# Side-chain changes in a minibinder against RimI

The target was the bacterial ribosomal protein S18 acetylase RimI: MNCKCRIFKNDDIVALNNLIAELGYNVDQKELEKNIHEIQMRGGAIFTAEVGNEVVGSVCAIIDVRLAEGVYAEIVSLVVSSNHRGKGFGKELVHAAECWAKNHVKKIRVRANVTRTAAHSFYDALGFKEDKEQKVFIKYM

The starting design was a 69-residue minibinder: SEEEVEEWLLKNGSYREISAFQLAVDFPTDESVRAAARLARDSATPEFVRRITEVLGPRLGRVFLEGLR

Co-folded model of the target and the binder:
């Protein structure tokens, strides 16, 4: 059965939470709903991939602005269920984010941990070019 | 239907129209629908406005239309 990528619906929230848990994040469902609302209020979008009636993956993209770079889109989360990896769902999800951003921004960006070589190969195969490496610093307020 | 608007949006919609639809449908409150109208205001086509107001129904559809002004 072929994948269908569609716009996220709140009915998908349990499935999305399970997908996020596969990434190693522990987010309460009410907190996830709050985060989704905030993303959407700021013009971001979430797409899901499904097979039959099962949600098997998700992508979240935002619109960001940098003083020197202007307006661009960024993929901030991409997950495919471990049971459905290697079947092209990630590609279809990235395509949905690209179509969403196309003709409205100059570029779409994604950040991948430098140690995740499979993710690097995945994005390279989709036409993304390596740009730079950055150290990430965090301070808790 | 909601599904028909979604399919139309994936084919025809701008990123602001898609995000506005998602926000308004996922969080059907006056606050969110007004925010959706602001997101779409500069790019909303007449076809998008017709389709989203059909989905939102009479009351929230009016909230959306008012937010476009």
């Amino acid at each position: 059965m072929n994948c269908k990528c569609r716009i996220f619906k709140n009915d998908d929230i349990v499935a999305l939470n399970n997908l996020i848990a596969e990434l190693g994040y522990n987010v309460d469902q009410k907190e996830l709903e709050k985060n989704i609302h905030e993303i959407q209020m700021r013009g971001g979008a979430i797409f899901t991939a499904e097979v039959g009636n099962e949600v098997v993956g998700s992508v979240c993209a935002i619109i960001d602005v940098r003083l020197a770079e202007g307006v661009y889109a960024e993929i901030v989360s991409l997950v495919v269920s471990s049971n459905h990896r290697g079947k092209g769902f990630g590609k279809e999800l990235v395509h949905a984010a690209e179509c969403w951003a196309k003709n409205h921004v100059k570029k779409i960006r994604v950040r991948a941990n430098v140690t995740r070589t499979a993710a690097h190969s995945f994005y390279d195969a989709l036409g993304f070019k390596e740009d730079k490496e950055q150290k990430v610093f965090i301070k808790y307020m | 239907s909601e599904e028909e608007v979604e399919e139309w949006l994936l084919k025809n919609g701008s990123y602001r129209e898609i995000s506005a639809f998602q926000l308004a449908v996922d969080f059907p409150t006056d606050e969110s629908v007004r925010a959706a109208a602001r997101l779409a205001r500069d790019s909303a086509t007449p076809e998008f406005v017709r389709r989203i107001t059909e989905v939102l129904g009479p009351r929230l559809g009016r909230v959306f239309l008012e937010g476009l002004r």

The site on RimI combined hydrophobic side chains, including Ile7, Met41, Phe47 and Trp100, with polar ones such as Lys9, Asn10, His37 and Gln40. The binder's first helix lay by target Ile7 and Lys9, its second ran from Trp100 to Asn10, and the following loop and third helix met the target helix carrying His37 and Met41.

Every outcome here came from scoring the interface of a predicted structure, so neither structures nor binding were measured. Each step began from the best variant so far, which we will call the working design.

## Y15F, I18L and F27R

With Y15F, I18L and F27R, the binder was predicted to bind far more weakly. In its second helix, Tyr15 had rested against target Ile63, Trp100 and His104, and Ile18 against Ile7, Phe47 and Trp100. Binder Phe27, in the loop, had covered target Glu33, Ile36 and His37. The variant could not be placed reliably, so we cannot say which contact mattered. The starting design was kept.

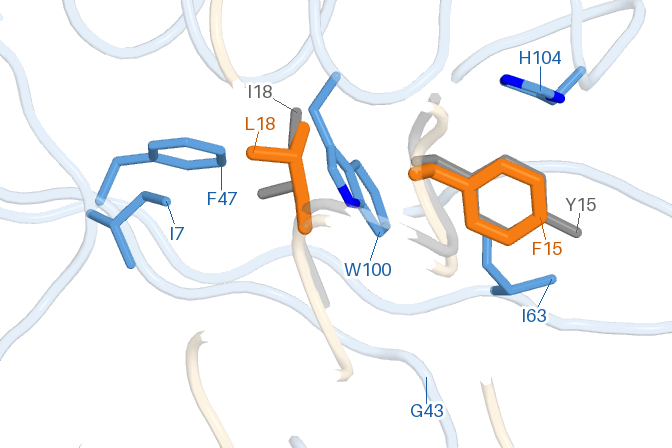
Y15F and I18L near target Ile7, Phe47 and Trp100, with old side chains in gray, new ones in orange and target residues in blue. Each close-up shows one of several predicted models, with close polar atoms joined by dashes; some don't hold up in repeat predictions, and the text doesn't count them.

## E6M, L23I and A35V

Predicted affinity was much lower after E6M, L23I and A35V. Binder Glu6, in the first helix, had paired with target Lys9 and hydrogen-bonded to the Ile7 backbone. Binder Leu23 and Ala35, from the second and third helices, had both touched target Met41. Losing a charge or putting beta-branched residues into helices could each be costly, but there was no dependable model to consult.

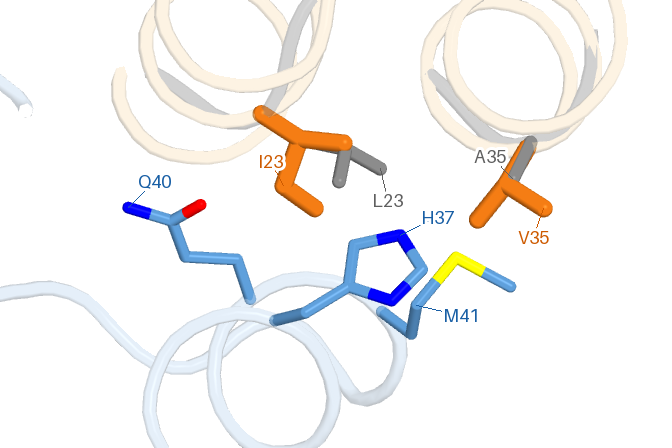
L23I and A35V, overlaid on the earlier design's pose, beside target His37, Gln40 and Met41.

## Y15V, I18F and D26E

The combination Y15V, I18F and D26E was far inferior by the score. All three sat in the binder's second helix. Two reshaped the side chains facing target Trp100, while the third lengthened an aspartate that had hydrogen-bonded to target Gln40 and the Asn10 backbone. The new arrangement was too uncertain to assign blame.

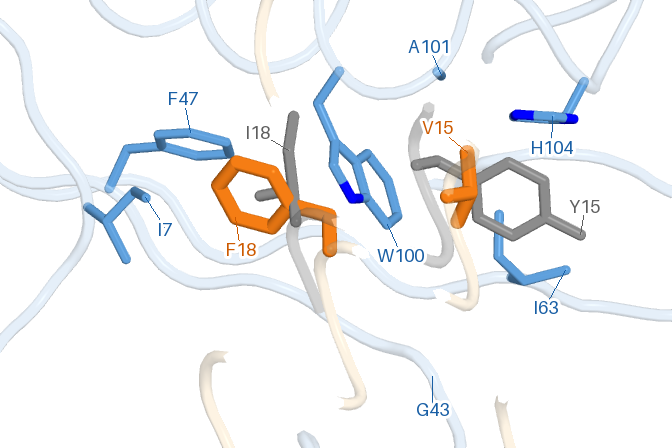
Y15V and I18F among target Phe47, Ile63, Trp100 and His104.

## D26N

On its own, D26N was predicted to strengthen binding greatly. At the end of the binder's second helix, asparagine kept the aspartate's hydrogen bonds to target Asn10 and Gln40 and added one to the Phe8 backbone. Binder Phe21 also settled against target Ile7.

Consider the chemistry. The two side chains are almost the same size, but a charged aspartate can only accept hydrogen bonds, whereas an amide can also donate them. That probably suited this stretch of target backbone. D26N entered the working design.

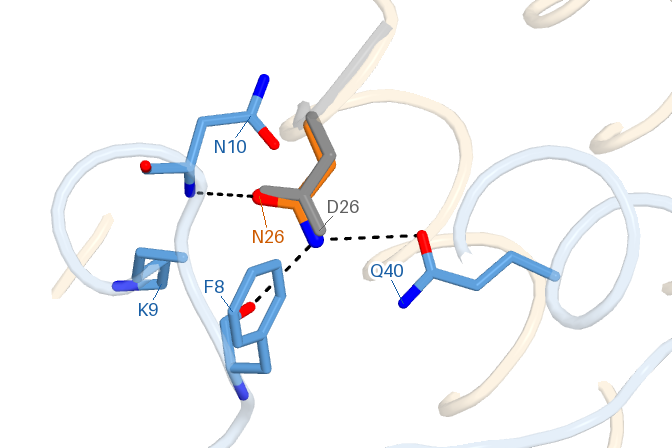
D26N beside target Phe8, Lys9, Asn10 and Gln40.

## F27R

Predicted affinity decreased sharply with F27R alone. The phenylalanine in the binder's loop had spanned target Glu33, Ile36 and His37, and arginine retained only His37. Hydrogen bonds from binder Asn26 to target Gln40 and from binder Ser32 to target His37 also disappeared. The flat ring seems to have both covered the helix and steadied its neighbours, and it stayed.

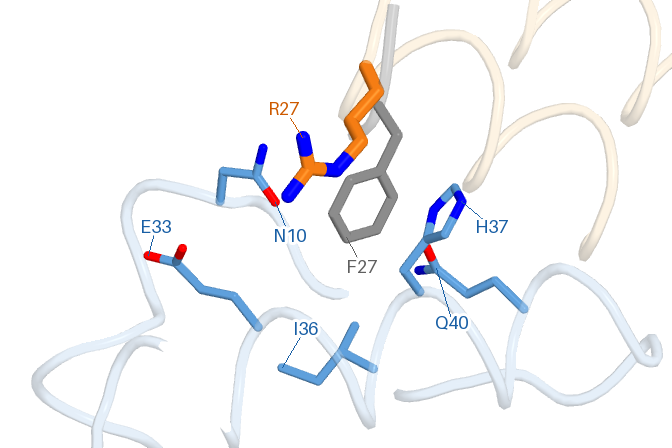
F27R facing target Glu33, Ile36 and His37.

## E6K

The charge reversal E6K was predicted to weaken binding greatly. Lysine still touched target Ile7, but lacked the glutamate's bond to that residue's backbone and its salt bridge to target Lys9. Binder Glu2 lost its bridge to Lys9 too. Extra hydrophobic contacts nearby did not compensate, perhaps because a positive charge was unwelcome beside target Arg6 and Lys9.

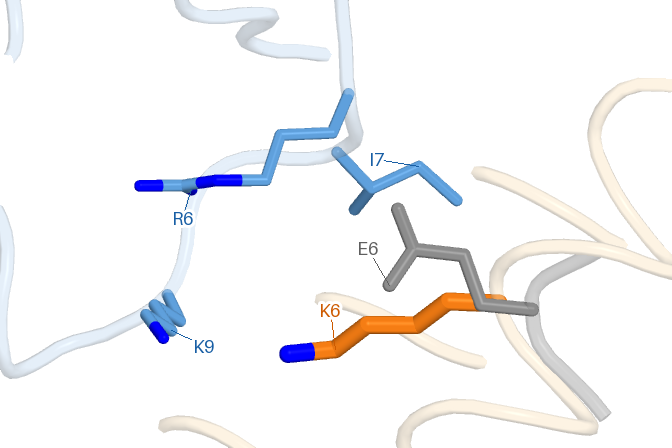
E6K near target Arg6, Ile7 and Lys9.

## E6I, L23S and F27T

A variant carrying E6I, L23S and F27T was predicted to bind much more weakly. It removed an acidic partner of target Lys9 and shrank two side chains that had covered the target helix from Glu33 to Met41. Lost packing is a plausible cause, although no trustworthy complex emerged to show it.

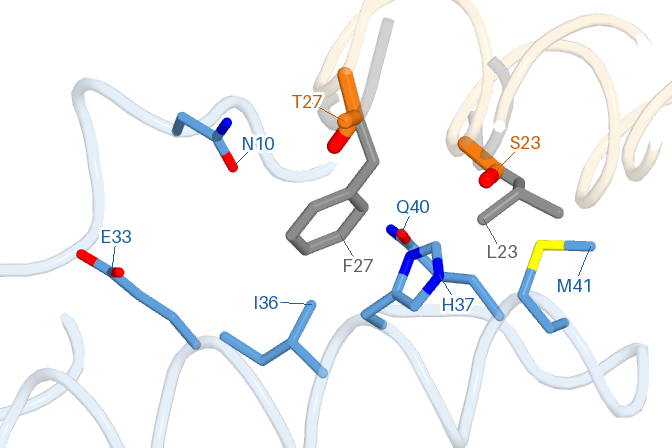
F27T and L23S near target Ile36, His37, Gln40 and Met41.

## E6L

With E6L, predicted affinity was lower. Leucine lay against target Arg6 and Ile7, but could make neither the salt bridge to Lys9 nor the hydrogen bond to the Ile7 backbone. Binder Asn26 also lost its contact with target Lys9. The penalty was smaller than for lysine, as we might expect if a neutral residue avoided repulsion. The working design kept Glu6 at this step.

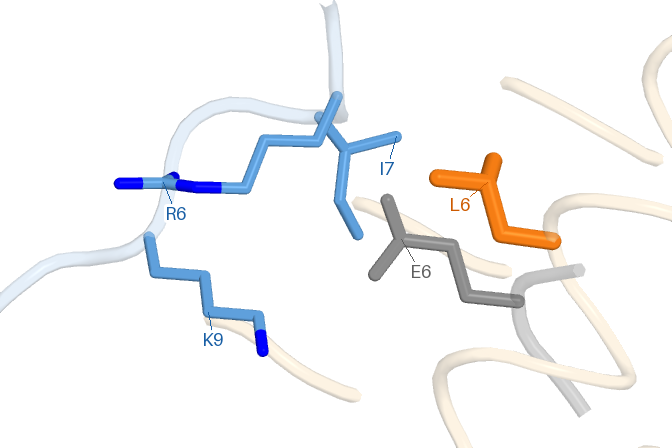
E6L alongside target Arg6, Ile7 and Lys9.

## Q22G

Q22G left predicted affinity about the same. In the binder's second helix, glutamine had hydrogen-bonded to target Gln40 and the Ile46 backbone and touched Ile7 and Ala45. Glycine only grazed target Ile7 and Gln40, while binder Ile18 gained contact with target Ile7 and Phe47. That may have compensated, or the hydrogen bonds may have offered little over bonds to water. The change was not carried forward.

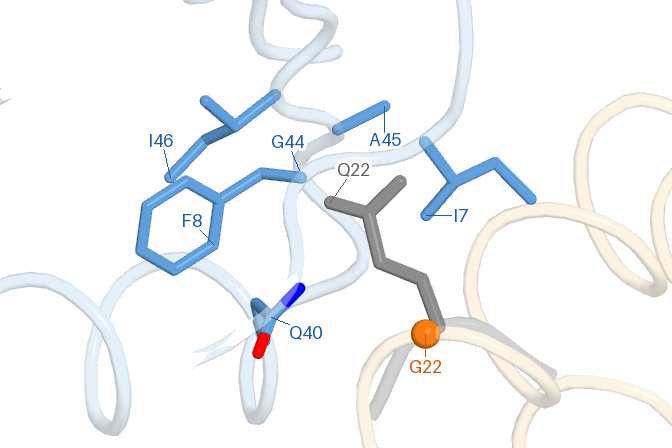
Q22G near target Ile7, Gln40, Ala45 and Ile46.

## L23H

L23H was far inferior by the score. Histidine kept the leucine's contacts with target Gln40 and Met41 and added His37. However, binder Ser32 lost its hydrogen bond to that same His37, and binder Gln22 no longer packed against target Gln40. The polar ring may have disturbed its neighbours, so touching more of the target was no guarantee of a better fit.

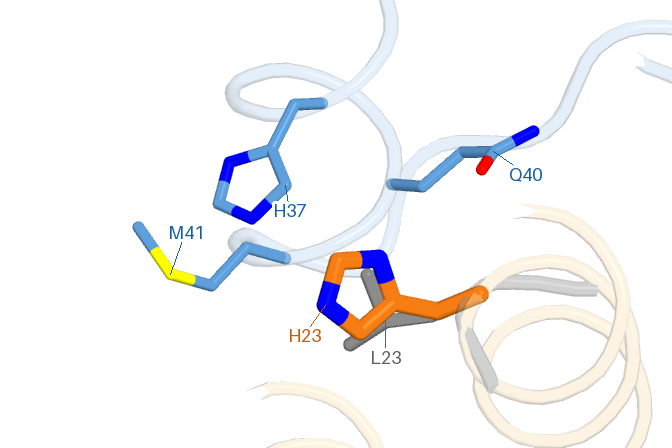
L23H facing target His37, Gln40 and Met41.

## L10K

Predicted binding was essentially unchanged by L10K. In the working design, this first-helix leucine had only brushed target Ile7 and Phe47. Lysine reached the backbone of target Cys5 with a hydrogen bond, while binder Glu6 lost its salt bridge to target Lys9 and gained contact with Arg6. Gains and losses apparently balanced, and leucine was retained.

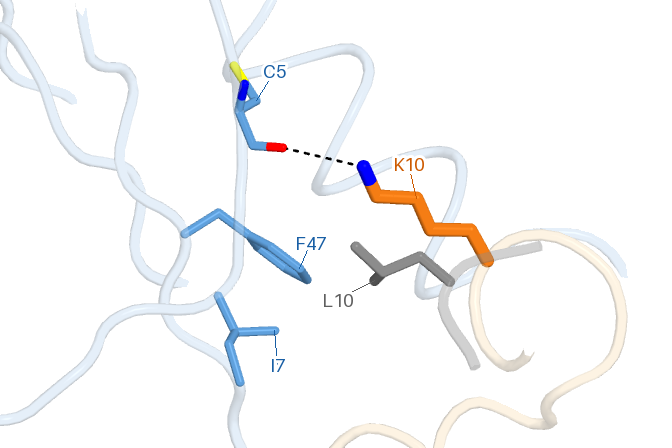
L10K near target Cys5, Ile7 and Phe47.

## Y15A

Predicted affinity increased with Y15A. Near the start of the binder's second helix, alanine still touched target Trp100 and His104 and kept the backbone hydrogen bond to Trp100. It gave up the contact with target Ile63 and a backbone bond to His104. With nothing gained, the contacts do not explain the result. Ala15 joined Asn26 in the working design.

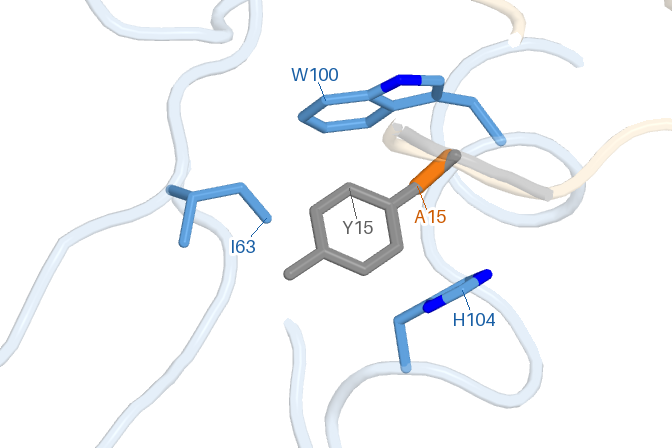
Y15A beside target Ile63, Trp100 and His104.

## A15F, F27R and S32N

Together, A15F, F27R and S32N were predicted to weaken binding severely. They restored a ring beside target Trp100 and replaced two partners of target His37, and the binder's placement became uncertain. F27R had been damaging alone, which makes it a suspect without clearing the others.

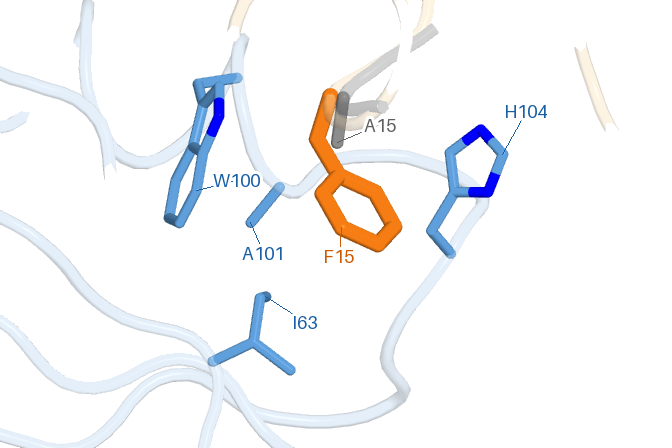
A15F near target Ile63, Trp100 and His104.

## E3D, E6A and L10M

With E3D, E6A and L10M, all in the first helix, the binder was predicted to bind more tightly. Its Glu3 had lacked a steady partner, but Asp3 formed a salt bridge to target Lys9 as those from binder positions 2 and 6 vanished. Binder Ala6 kept contact with target Ile7, and binder Leu9 gained it. Where leucine had touched only target Ile7, binder Met10 also reached Arg6 and Phe47.

Binder Phe21 and Gln22 lost some packing, but relocating the salt bridge and widening the hydrophobic contact may have outweighed that. No single change can take the credit, and all three were carried forward.

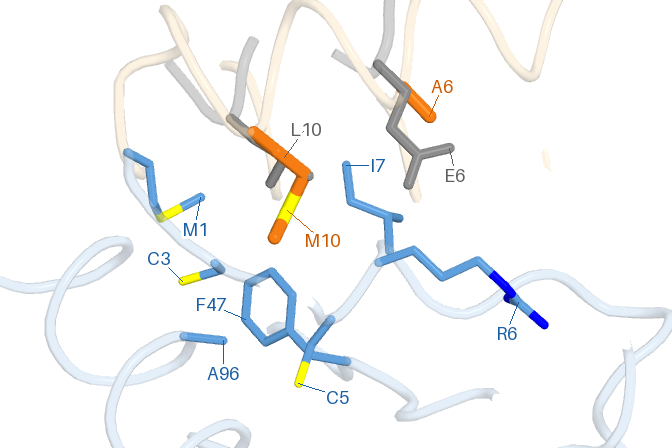
L10M and E6A near target Arg6, Ile7 and Phe47.

## M10D, A15K and Q22I

Predicted affinity decreased steeply with M10D, A15K and Q22I. Charges replaced nonpolar side chains facing target Phe47 and Trp100, and isoleucine could not reproduce the glutamine's hydrogen bonds to target Gln40 and Ile46. Burying charge is expensive, but without a credible binding geometry that explanation remained a guess.

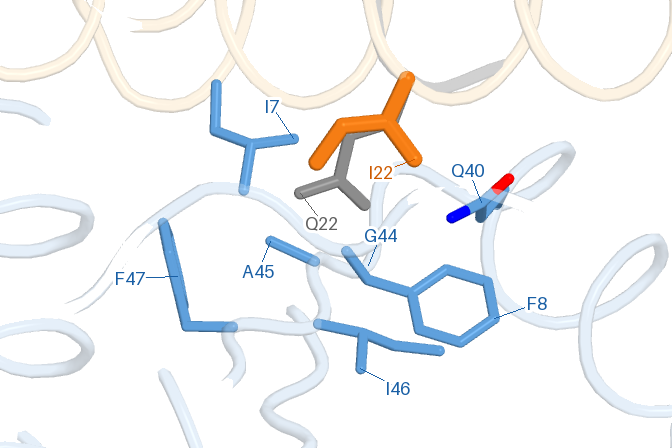
Q22I, overlaid on the earlier design's pose, near target Ile7, Gln40 and Ile46.

## D3N, I18R and F21N

The set D3N, I18R and F21N gave much lower predicted affinity. Binder Asn3 reduced the salt bridge with target Lys9 to a hydrogen bond. Binder Arg18 still touched target Trp100 and bonded to the backbone there and at Cys99, but abandoned Ile7 and Phe47. Binder Asn21 lost an already faint contact with target Ile7, and binder Leu9, Met10 and Ala15 lost interactions too. Uncovering the hydrophobic patch probably contributed, though the changes were not separated.

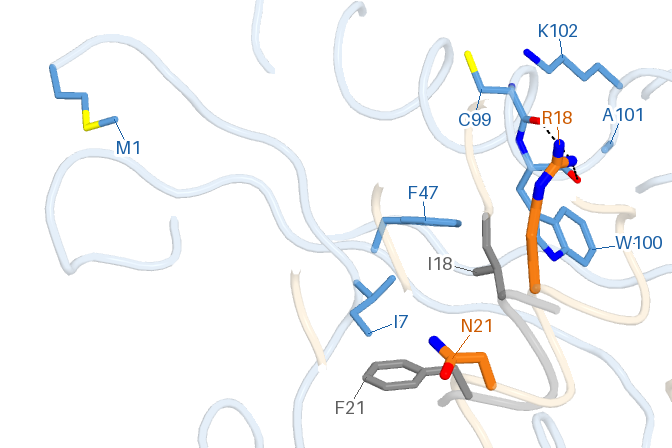
I18R and F21N near target Ile7, Phe47, Cys99 and Trp100.

## L9D

L9D was predicted to weaken binding greatly. The first-helix leucine had rested on target Ile7, whereas aspartate found no lasting partner. Binder Ile18 also slipped off Ile7, although binder Phe21 moved onto it. A carboxylate was probably a poor neighbour for this nonpolar surface, and aspartate also favors helices less than leucine does. Leu9 stayed.

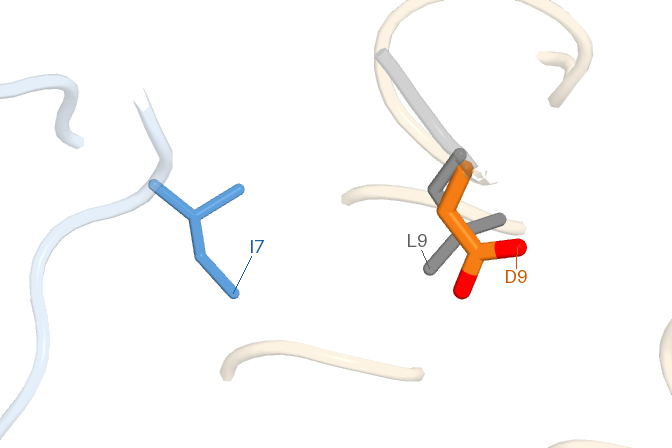
L9D beside target Ile7.

## The resulting design and what RimI asks of a binder

The best design carried E3D, E6A, L10M, Y15A and D26N, and was predicted to bind far more tightly than the start: SEDEVAEWLMKNGSAREISAFQLAVNFPTDESVRAAARLARDSATPEFVRRITEVLGPRLGRVFLEGLR

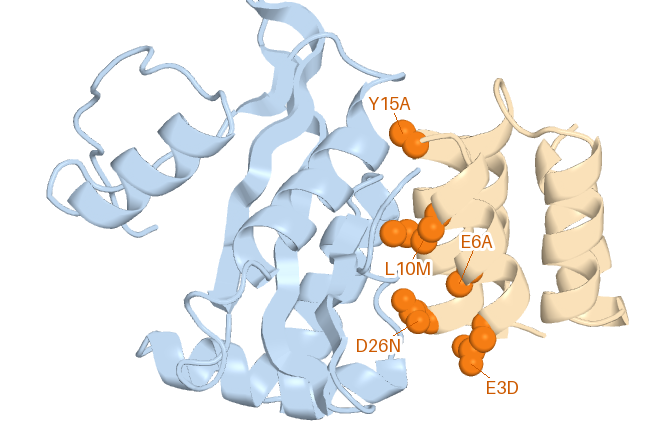
The whole final complex, with RimI in pale blue, the binder in pale orange and side chains that differ from the start as orange spheres.

The predictions favored nonpolar cover over target Ile7 and Phe47, supplied by binder Ala6, Leu9, Met10 and Ile18, with an acidic residue such as Asp3 within reach of target Lys9. Against the target helix, they favored leucine at binder position 23 and phenylalanine at 27, with binder Ser32 bonded to target His37. The clearest single gain came from an amide at binder position 26, facing the backbone of target Phe8 and Asn10. Beside target Trp100, a small alanine at binder position 15 was preferred to tyrosine.

On the binder, the predictions argued against lysine or leucine in place of Glu6, aspartate at 9, histidine at 23 and arginine at 27. Position 22 tolerated glycine despite its extensive contacts. Overall, they favored keeping charge off the hydrophobic core of the interface and matching polar groups to the target's exposed backbone.